# Side-chain edits in a minibinder against a DUF5675 protein

The target is a DUF5675 domain-containing protein from Cytophagales. Its binding site is a largely hydrophobic surface of β-strands, bordered by polar and charged residues. Every structure and binding verdict here comes from computation, not experiment.

Target sequence: MNSLVLIRTHFEEKQTLGQLFVLNDQADELFSCFTLELPWKDNEQFVSCIPAGRYKVVPRNSEKYGDHLHILGVPDRSLILIHEANFYFELLGCICIGRKQLDINGDSLKDVTSSVATKNKLLSFITQPTEISIS

Starting binder, 70 residues: MRRDHLSRPVRLFATALLRLLETGRMTADQVEERFAQFVPINLTSEQEKRDALAIFEELVQEVLRRLAAQ

This is the structural model for those sequences.
């Protein structure tokens, strides 16, 4: 069973940067990508990233995002997703993923690139319910 | 392998940190600090905590030796 580990690496005023790993049962890395989240603001709805911890993750589908991942059991939060997006201002507490972290809109803040393709690659490894560890 | 002595959640976290060290995204000091923060959250026995910290320190040194040999 493949599992997820998210390690937050940079804590900025407007955003949090990290790296997401897909590991198998032998703890071999199968895939990794970069992440972007909102900053930590005491778990406040719409403005904060979610607390560090371990969460169940399930595949989900919606009209807006197609196939994506849903993080369950987050205290006082609902619909925390891993989905495609490039910029912090597109997020209300979800996690977006990309191939690279680069400033692509000129605001001096690193963004994530190739987010749809990265999501699709991630989903090729996560086809059943699993767990994410966020630190 | 000494990593196999870690519980599954600790082993996965250690692996991710070692990959960040190996790729130059974090320093040895940074990965050891992050591991030390993770251990008390996920283990309760003081002996298990000491063992996990000692194992991780050895794994960090193995990565550093491998990188220096390249």
């Amino acid at each position: 069973m493949n599992s997820l580990v998210l390690i937050r690496t940079h804590f900025e005023e407007k955003q949090t940067l990290g790296q997401l790993f897909v590991l198998n049962d032998q703890a071999d890395e199968l895939f990794s990508c970069f992440t972007l989240e909102l900053p930590w603001k005491d778990n406040e709805q719409f403005v904060s990233c979610i607390p560090a911890g371990r969460y169940k993750v399930v595949p989900r589908n919606s009209e807006k995002y197609g196939d994506h991942l849903h993080i369950l059991g987050v205290p006082d939060r609902s619909l925390i997703l891993i989905h495609e997006a490039n910029f912090y201002f597109e997020l209300l507490g979800c996690i977006c993923i990309g191939r690279k972290q680069l400033d692509i809109n000129g605001d001096s803040l690193k963004d994530v690139t190739s987010s749809v393709a990265t999501k699709n690659k991630l989903l090729s490894f996560i086809t059943q319910p699993t767990e994410i560890s966020i630190s | 392998m000494r990593r196999d002595h870690l519980s599954r959640p600790v082993r996965l976290f250690a692996t991710a940190l070692l990959r960040l060290l190996e790729t130059g995204r974090m320093t040895a000091d940074q990965v050891e600090e992050r591991f030390a923060q993770f251990v008390p959250i996920n283990l309760t026995s003081e002996q298990e905590k000491r063992d996990a910290l000692a194992i991780f320190e050895e794994l960090v040194q193995e990565v550093l030796r491998r990188l220096a040999a390249q």

The binder's first helix lays L12, F13, A16 and L20 across a patch formed by target V5, I7, F21 and L23, while its R8 and R19 pair with target D25 and E29. Each mutant is compared with the parent sequence, meaning the best design up to that point.

## 1. A16→W and F38→Y

Binder A16, in helix 1, nestles against target V5, I7 and F21, while F38 in helix 2 grazes target S133. This mutant is dropped, as it is predicted to bind far worse.

W16 adds contact with target L23 and a hydrogen bond to E29, and Y38 stays marginal. However, the binder shifts, and its R8 loses the hydrogen bonds to target M1 and S3. The indole probably needs more room than the original placement allows.

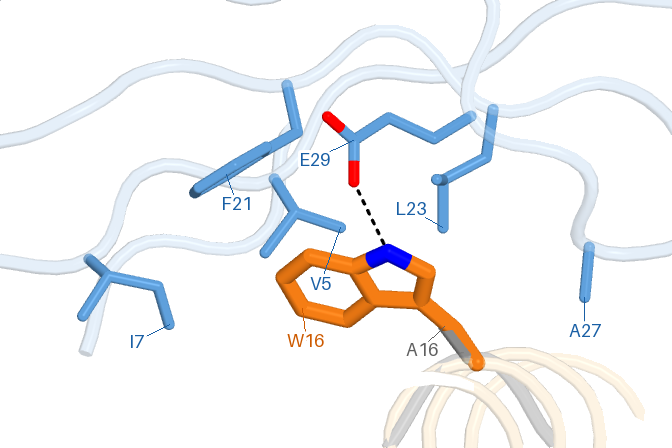
A16→W near target V5, I7, F21, L23 and E29, with the old binder overlaid on the new pose, the old side chain gray, the new one orange and target residues blue. Dashes in these pictures mark polar contacts in a single prediction; the text follows the consensus of the predictions, so the two can differ.

## 2. R3→F and P9→D

Binder R3, in a loop, skims target Q26, A27 and D28, and P9 in helix 1 rests on target R54. The pair appears to be a non-event for predicted binding and is not kept.

D9 forms a salt bridge with target R54, while F3 finds no lasting partner. Binder R11 and T15 lose contact with target A27 and L23, respectively, which may offset the new charge pair.

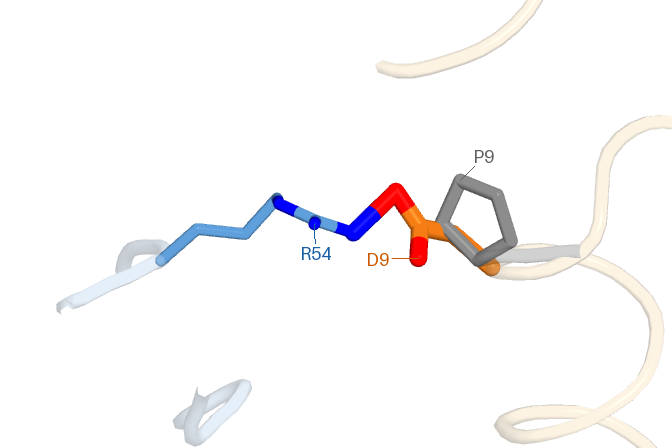
P9→D beside target R54.

## 3. L17→I and R34→Q

Binder L17 in helix 1 touches target I7, and R34 in helix 2 hydrogen-bonds to the backbone of target R8 and S135. These edits tend to leave modelled binding alone, so the parent sequence stands.

I17 preserves the contact with target I7, whereas Q34 disengages. The arginine's hydrogen bonds seem dispensable here, perhaps because water satisfies those backbone groups about as well.

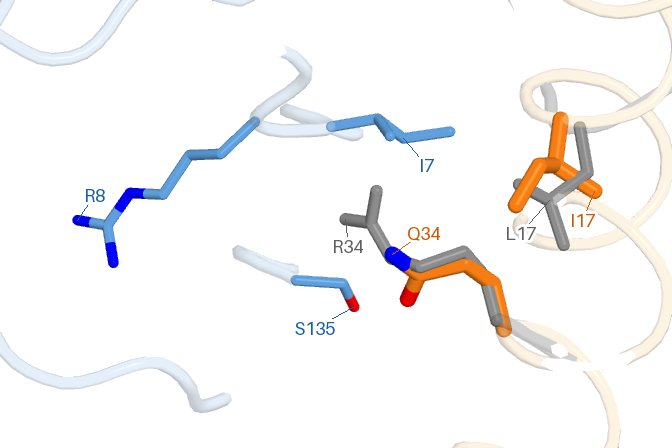
R34→Q and L17→I with target I7, R8 and S135.

## 4. R8→A and R19→Y

In helix 1, binder R8 hydrogen-bonds to target S3 and the M1 backbone and pairs with D25. Binder R19 lies on target F21 and pairs with E29. After these edits, the binder is expected to show a large loss in affinity, and both are discarded.

The mutant cannot be placed reliably on the target. Removing two salt bridges at once is a plausible cause, though their contributions cannot be separated.

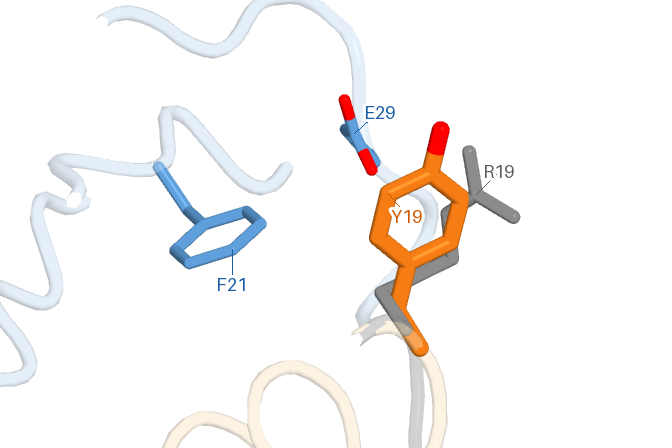
R19→Y with target F21 and E29.

## 5. L12→F and L20→F

Binder L12 contacts target L23 and A27, and L20, further along helix 1, meets target I7, Q19 and F21. The double phenylalanine mutant is rejected, with far weaker predicted binding.

Both rings touch more of the target, F12 adding S3 and D25, and F20 adding T9. Yet binder R8 loses its hydrogen bond to target S3, and binder R11 and T15 lose packing. The added bulk may disturb the fit of neighbouring side chains.

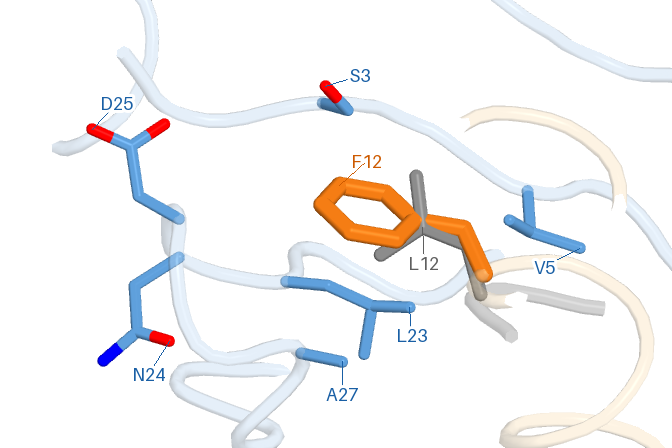
L12→F among target S3, L23, D25 and A27.

## 6. F13→Y and L17→R

Binder F13 and L17, a helical turn apart, both lean on target I7, and F13 also reaches target S135. The result reads as a large loss for computed binding, and the parent sequence is retained.

No dependable bound arrangement emerges. A charged arginine beside hydrophobic target I7 is chemically the likelier problem, although this mutant alone cannot clear the tyrosine.

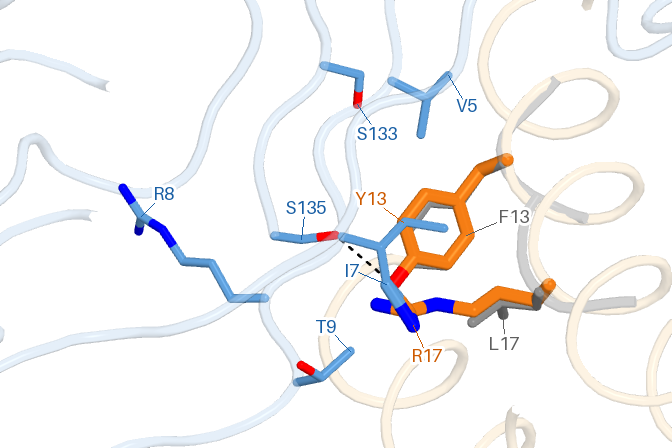
F13→Y and L17→R near target V5, I7 and S135.

## 7. T15→W and R34→W

Binder T15 in helix 1 sits against target L23 and A27, while binder R34 bonds to the target backbone at R8 and S135. Together, the tryptophans sharply worsen predicted binding and are not carried forward.

The binder's position becomes uncertain, so no contacts explain the loss. One or both rings may be too large for the available space.

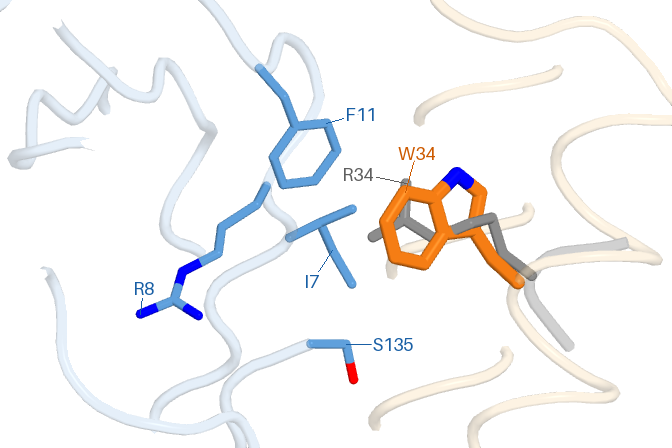
R34→W with target I7, R8, F11 and S135.

## 8. R25→L and M26→Q

In the loop after helix 1, binder R25 lies against target F34, and binder M26 brushes target I7, R8 and T9. With these edits, modelled affinity falls far below that of the parent sequence, which stays in place.

L25 only grazes target Q19 and F34, and Q26 only target T9. Leucine may lack the reach to cover the aromatic ring, but such small contact changes do not fully explain so large a loss.

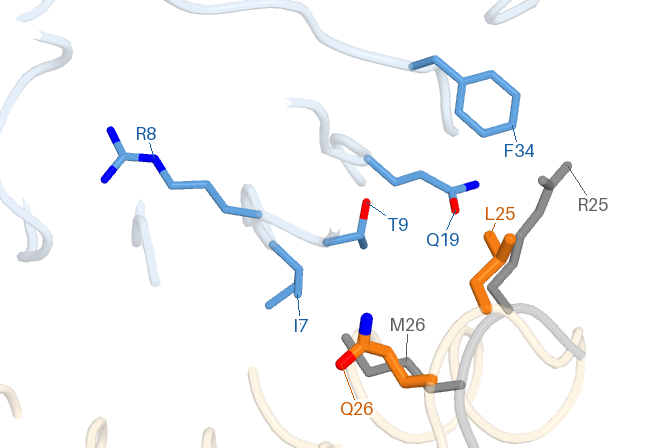
R25→L and M26→Q near target I7, T9, Q19 and F34.

## 9. L17→F and L20→F

Binder L17 and L20 share target I7, with L20 also touching target Q19 and F21. This mutant is set aside, since it is predicted to bind much worse.

It has no trustworthy placement on the target. Mutant 5 also carries F20, which suggests crowding at that position, possibly compounded here by a second ring.

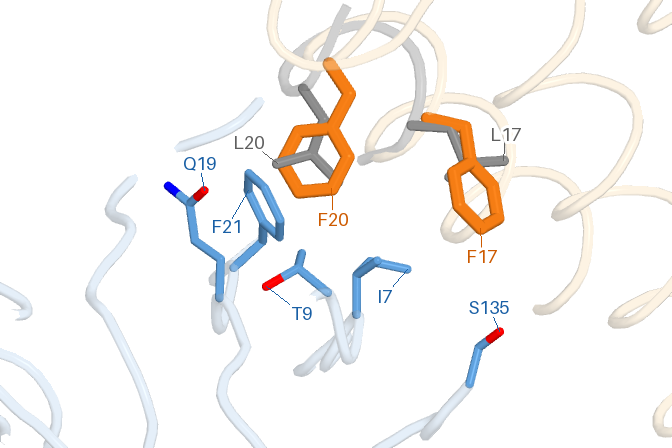
L20→F and L17→F around target I7, T9, Q19 and F21.

## 10. M1→D and L17→A

Binder M1, at the N-terminus, has no persistent target partner, and binder L17 contacts target I7. The pair amounts to a gain for predicted binding, and this mutant becomes the parent sequence.

D1 remains unengaged and A17 scarcely reaches target I7. Binder A16 also loses that contact, while binder F38 settles onto target S133. A smaller residue at 17 may let the helices seat better, though an effect of D1 cannot be excluded.

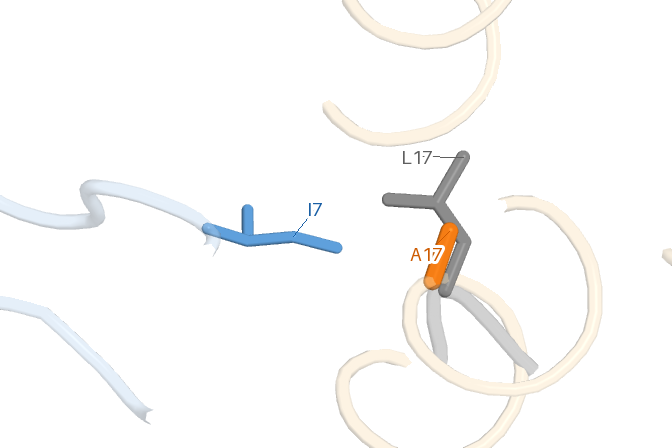
L17→A beside target I7.

## 11. R11→L and R34→Y

Binder R11 in helix 1 touches target A27. Binder R34 now rests on target F11 as well as bonding to the backbone of target R8 and S135. These edits weaken computed binding and are not adopted.

L11 keeps its contact. Y34 meets target I7 and retains the bond to R8, but gives up F11 and S135, and binder F38 leaves target S133. The rigid ring may unsettle helix 2.

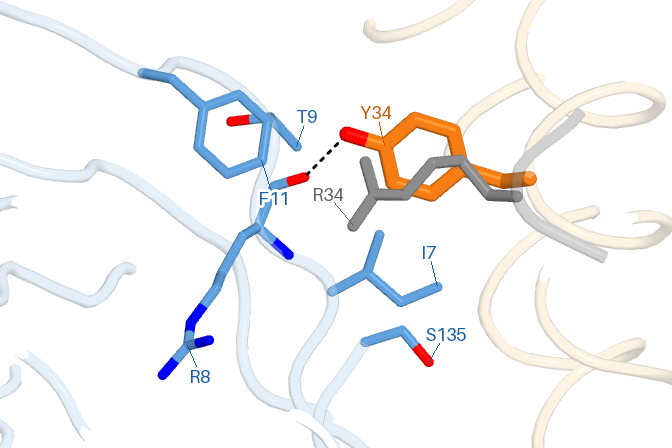
R34→Y among target I7, R8, F11 and S135.

## 12. L12→K and M26→R

Binder L12 covers target L23 and A27, and loop residue M26 now rests on target T9. After both edits, the binder is expected to lose much affinity, so the parent sequence is unchanged.

K12 hydrogen-bonds to target S3, and R26 to the backbone of target T9. Meanwhile, binder R8 loses its bonds to target M1 and S3. The lysine probably competes with that arginine and brings charge into a nonpolar patch.

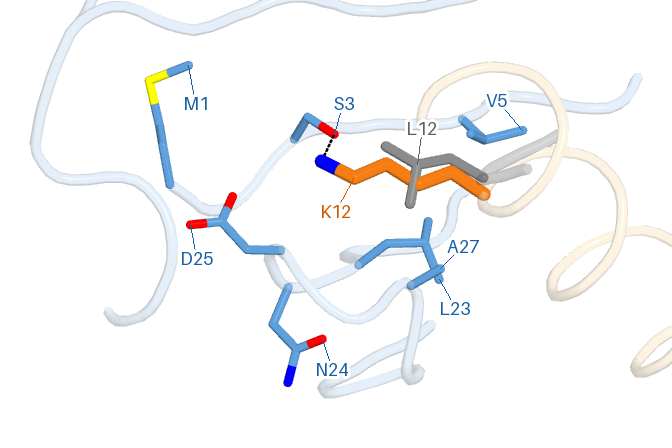
L12→K near target M1, S3, L23, D25 and A27.

## 13. L20→M and R34→K

Binder L20 fits against target I7, Q19 and F21, while binder R34 engages target R8, F11 and S135. This mutant is dropped for weaker predicted binding.

M20 keeps the same partners, and K34 keeps both backbone hydrogen bonds while trading target F11 for I7. Contacts elsewhere are both gained and lost, leaving no clear explanation. Flexible methionine may fill the site less well than branched leucine.

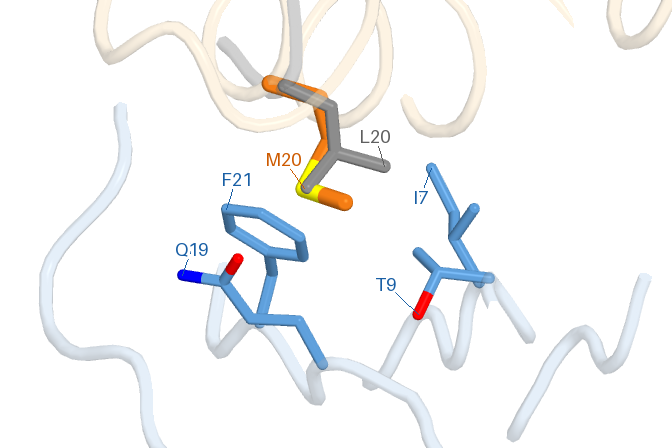
L20→M with target I7, T9, Q19 and F21.

## 14. R19→H and N42→Y

Binder R19 lies over target F21 and forms a salt bridge with E29. In helix 2, binder N42 touches and hydrogen-bonds to target R54. The combination counts as a loss for modelled binding and is not kept.

H19 hydrogen-bonds to target Q19 and E29 but lacks the salt bridge. Y42 moves its hydrogen bond to target S133, which binder F38 no longer contacts. Either the missing charge pair or the bulkier residue 42 could be responsible.

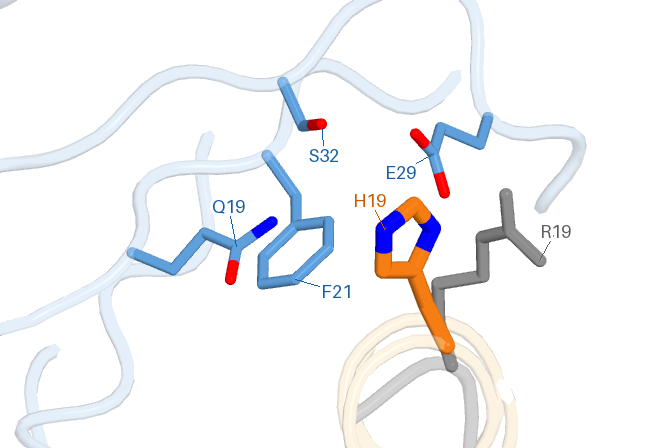
R19→H near target Q19, F21 and E29.

## 15. T15→V and E32→R

Binder T15 touches target A27, whereas E32 in helix 2 makes no sustained contact. Together these edits improve predicted binding, and both enter the parent sequence.

V15 still meets target A27, and R32 remains unengaged. Binder R34 gains contact with target I7, and binder F38 with target R54. Valine may suit its nonpolar neighbour better than the similarly sized threonine, although R32 could act indirectly through helix 2.

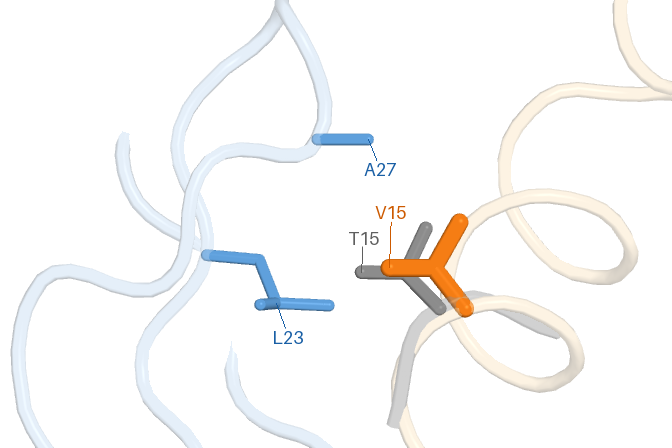
T15→V beside target L23 and A27.

## 16. F13→Y and N42→S

Binder F13 now spans target V5, I7 and S135, and binder N42 both touches and hydrogen-bonds to target R54. After these edits, the binder shows a computed gain in affinity and becomes the parent sequence.

Y13 keeps the same partners, suggesting that R17 is the main liability in mutant 6. S42 retains only the hydrogen bond, while binder I41 gains contact with target R54 and binder V15 leaves target A27. The smaller serine may let helix 2 approach more closely, but neither edit is tested alone.

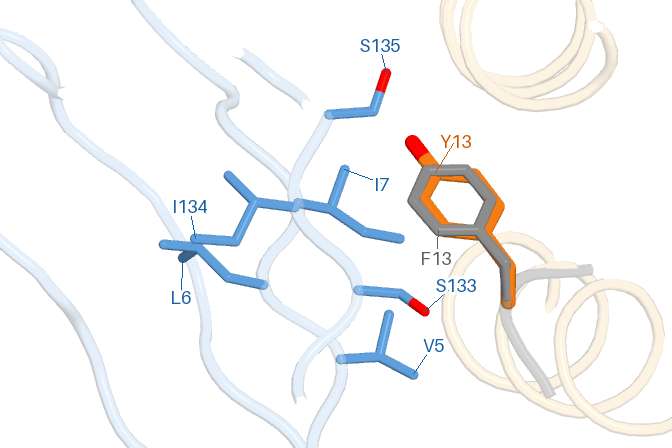
F13→Y among target V5, I7, S133 and S135.

## 17. L12→P and S42→T

Binder L12 lies on target L23 and A27, and binder S42 hydrogen-bonds to target R54. This mutant is rejected because it is predicted to bind worse.

P12 makes only glancing contacts, and T42 touches target R54 without the hydrogen bond. Binder R8 loses its links to target M1, S3 and D25. Proline, lacking a backbone amide hydrogen, probably distorts this part of helix 1.

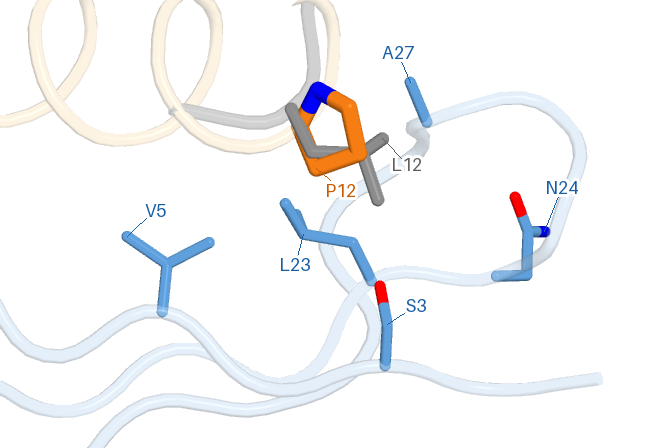
L12→P near target S3, V5, L23 and A27.

## 18. L20→F and S42→Y

Binder L20 sits against target I7, Q19 and F21, while binder S42 bonds to target R54. These edits register as a large loss for predicted binding, and the parent sequence stands.

No reliable complex is obtained. All three mutants carrying F20 fare far worse despite different accompanying edits, which points to a size limit there, though Y42 may also contribute.

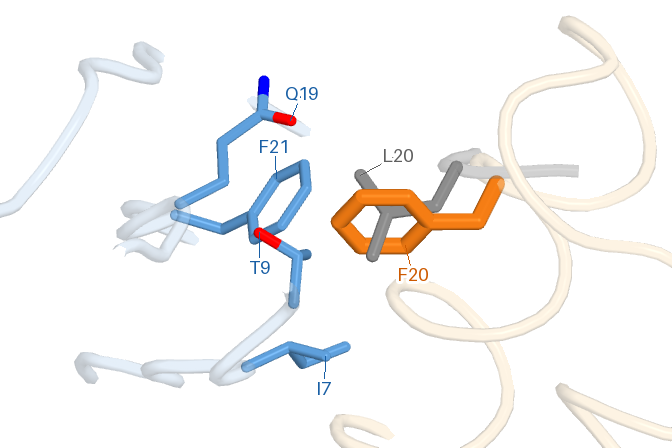
L20→F with target I7, T9, Q19 and F21.

## The best design and what the target favors

Mutant 16 is the best overall, carrying M1→D, F13→Y, T15→V, L17→A, E32→R and N42→S. Its interface is confidently modelled, and it is predicted to bind far better than the starting binder.

Final sequence: DRRDHLSRPVRLYAVAALRLLETGRMTADQVRERFAQFVPISLTSEQEKRDALAIFEELVQEVLRRLAAQ

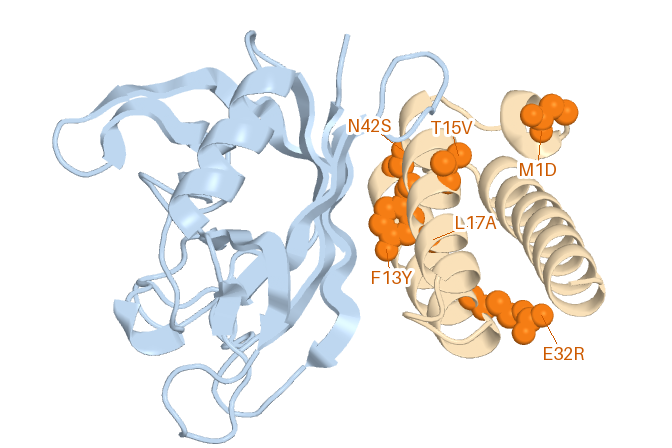
The whole final complex, with the target pale blue, the binder pale orange and side chains that differ from the start as orange spheres.

The predictions favor a closely fitted hydrophobic face on helix 1, over target V5, I7, F21 and L23. On the binder, this means leucines at 12 and 20, an aromatic ring at 13, and alanines at 16 and 17, with valine accepted at 15. Around that core, they favor binder arginines at 8 and 19 to pair with target D25 and E29, and at 25 to cover target F34.

In helix 2, the preferred design gathers F38, I41 and a small hydrogen-bonding residue at 42 around target R54. Binder R34 bonds to the target backbone, although a mutant with glutamine there holds level.

Because the edits come in pairs, single-position preferences remain inferences. The predictions argue against added bulk at binder positions 12, 16, 17 and 20, positive charge at 12 or 17, and proline at 12. They also disfavor new contacts that come at the cost of binder R8's hydrogen bonds.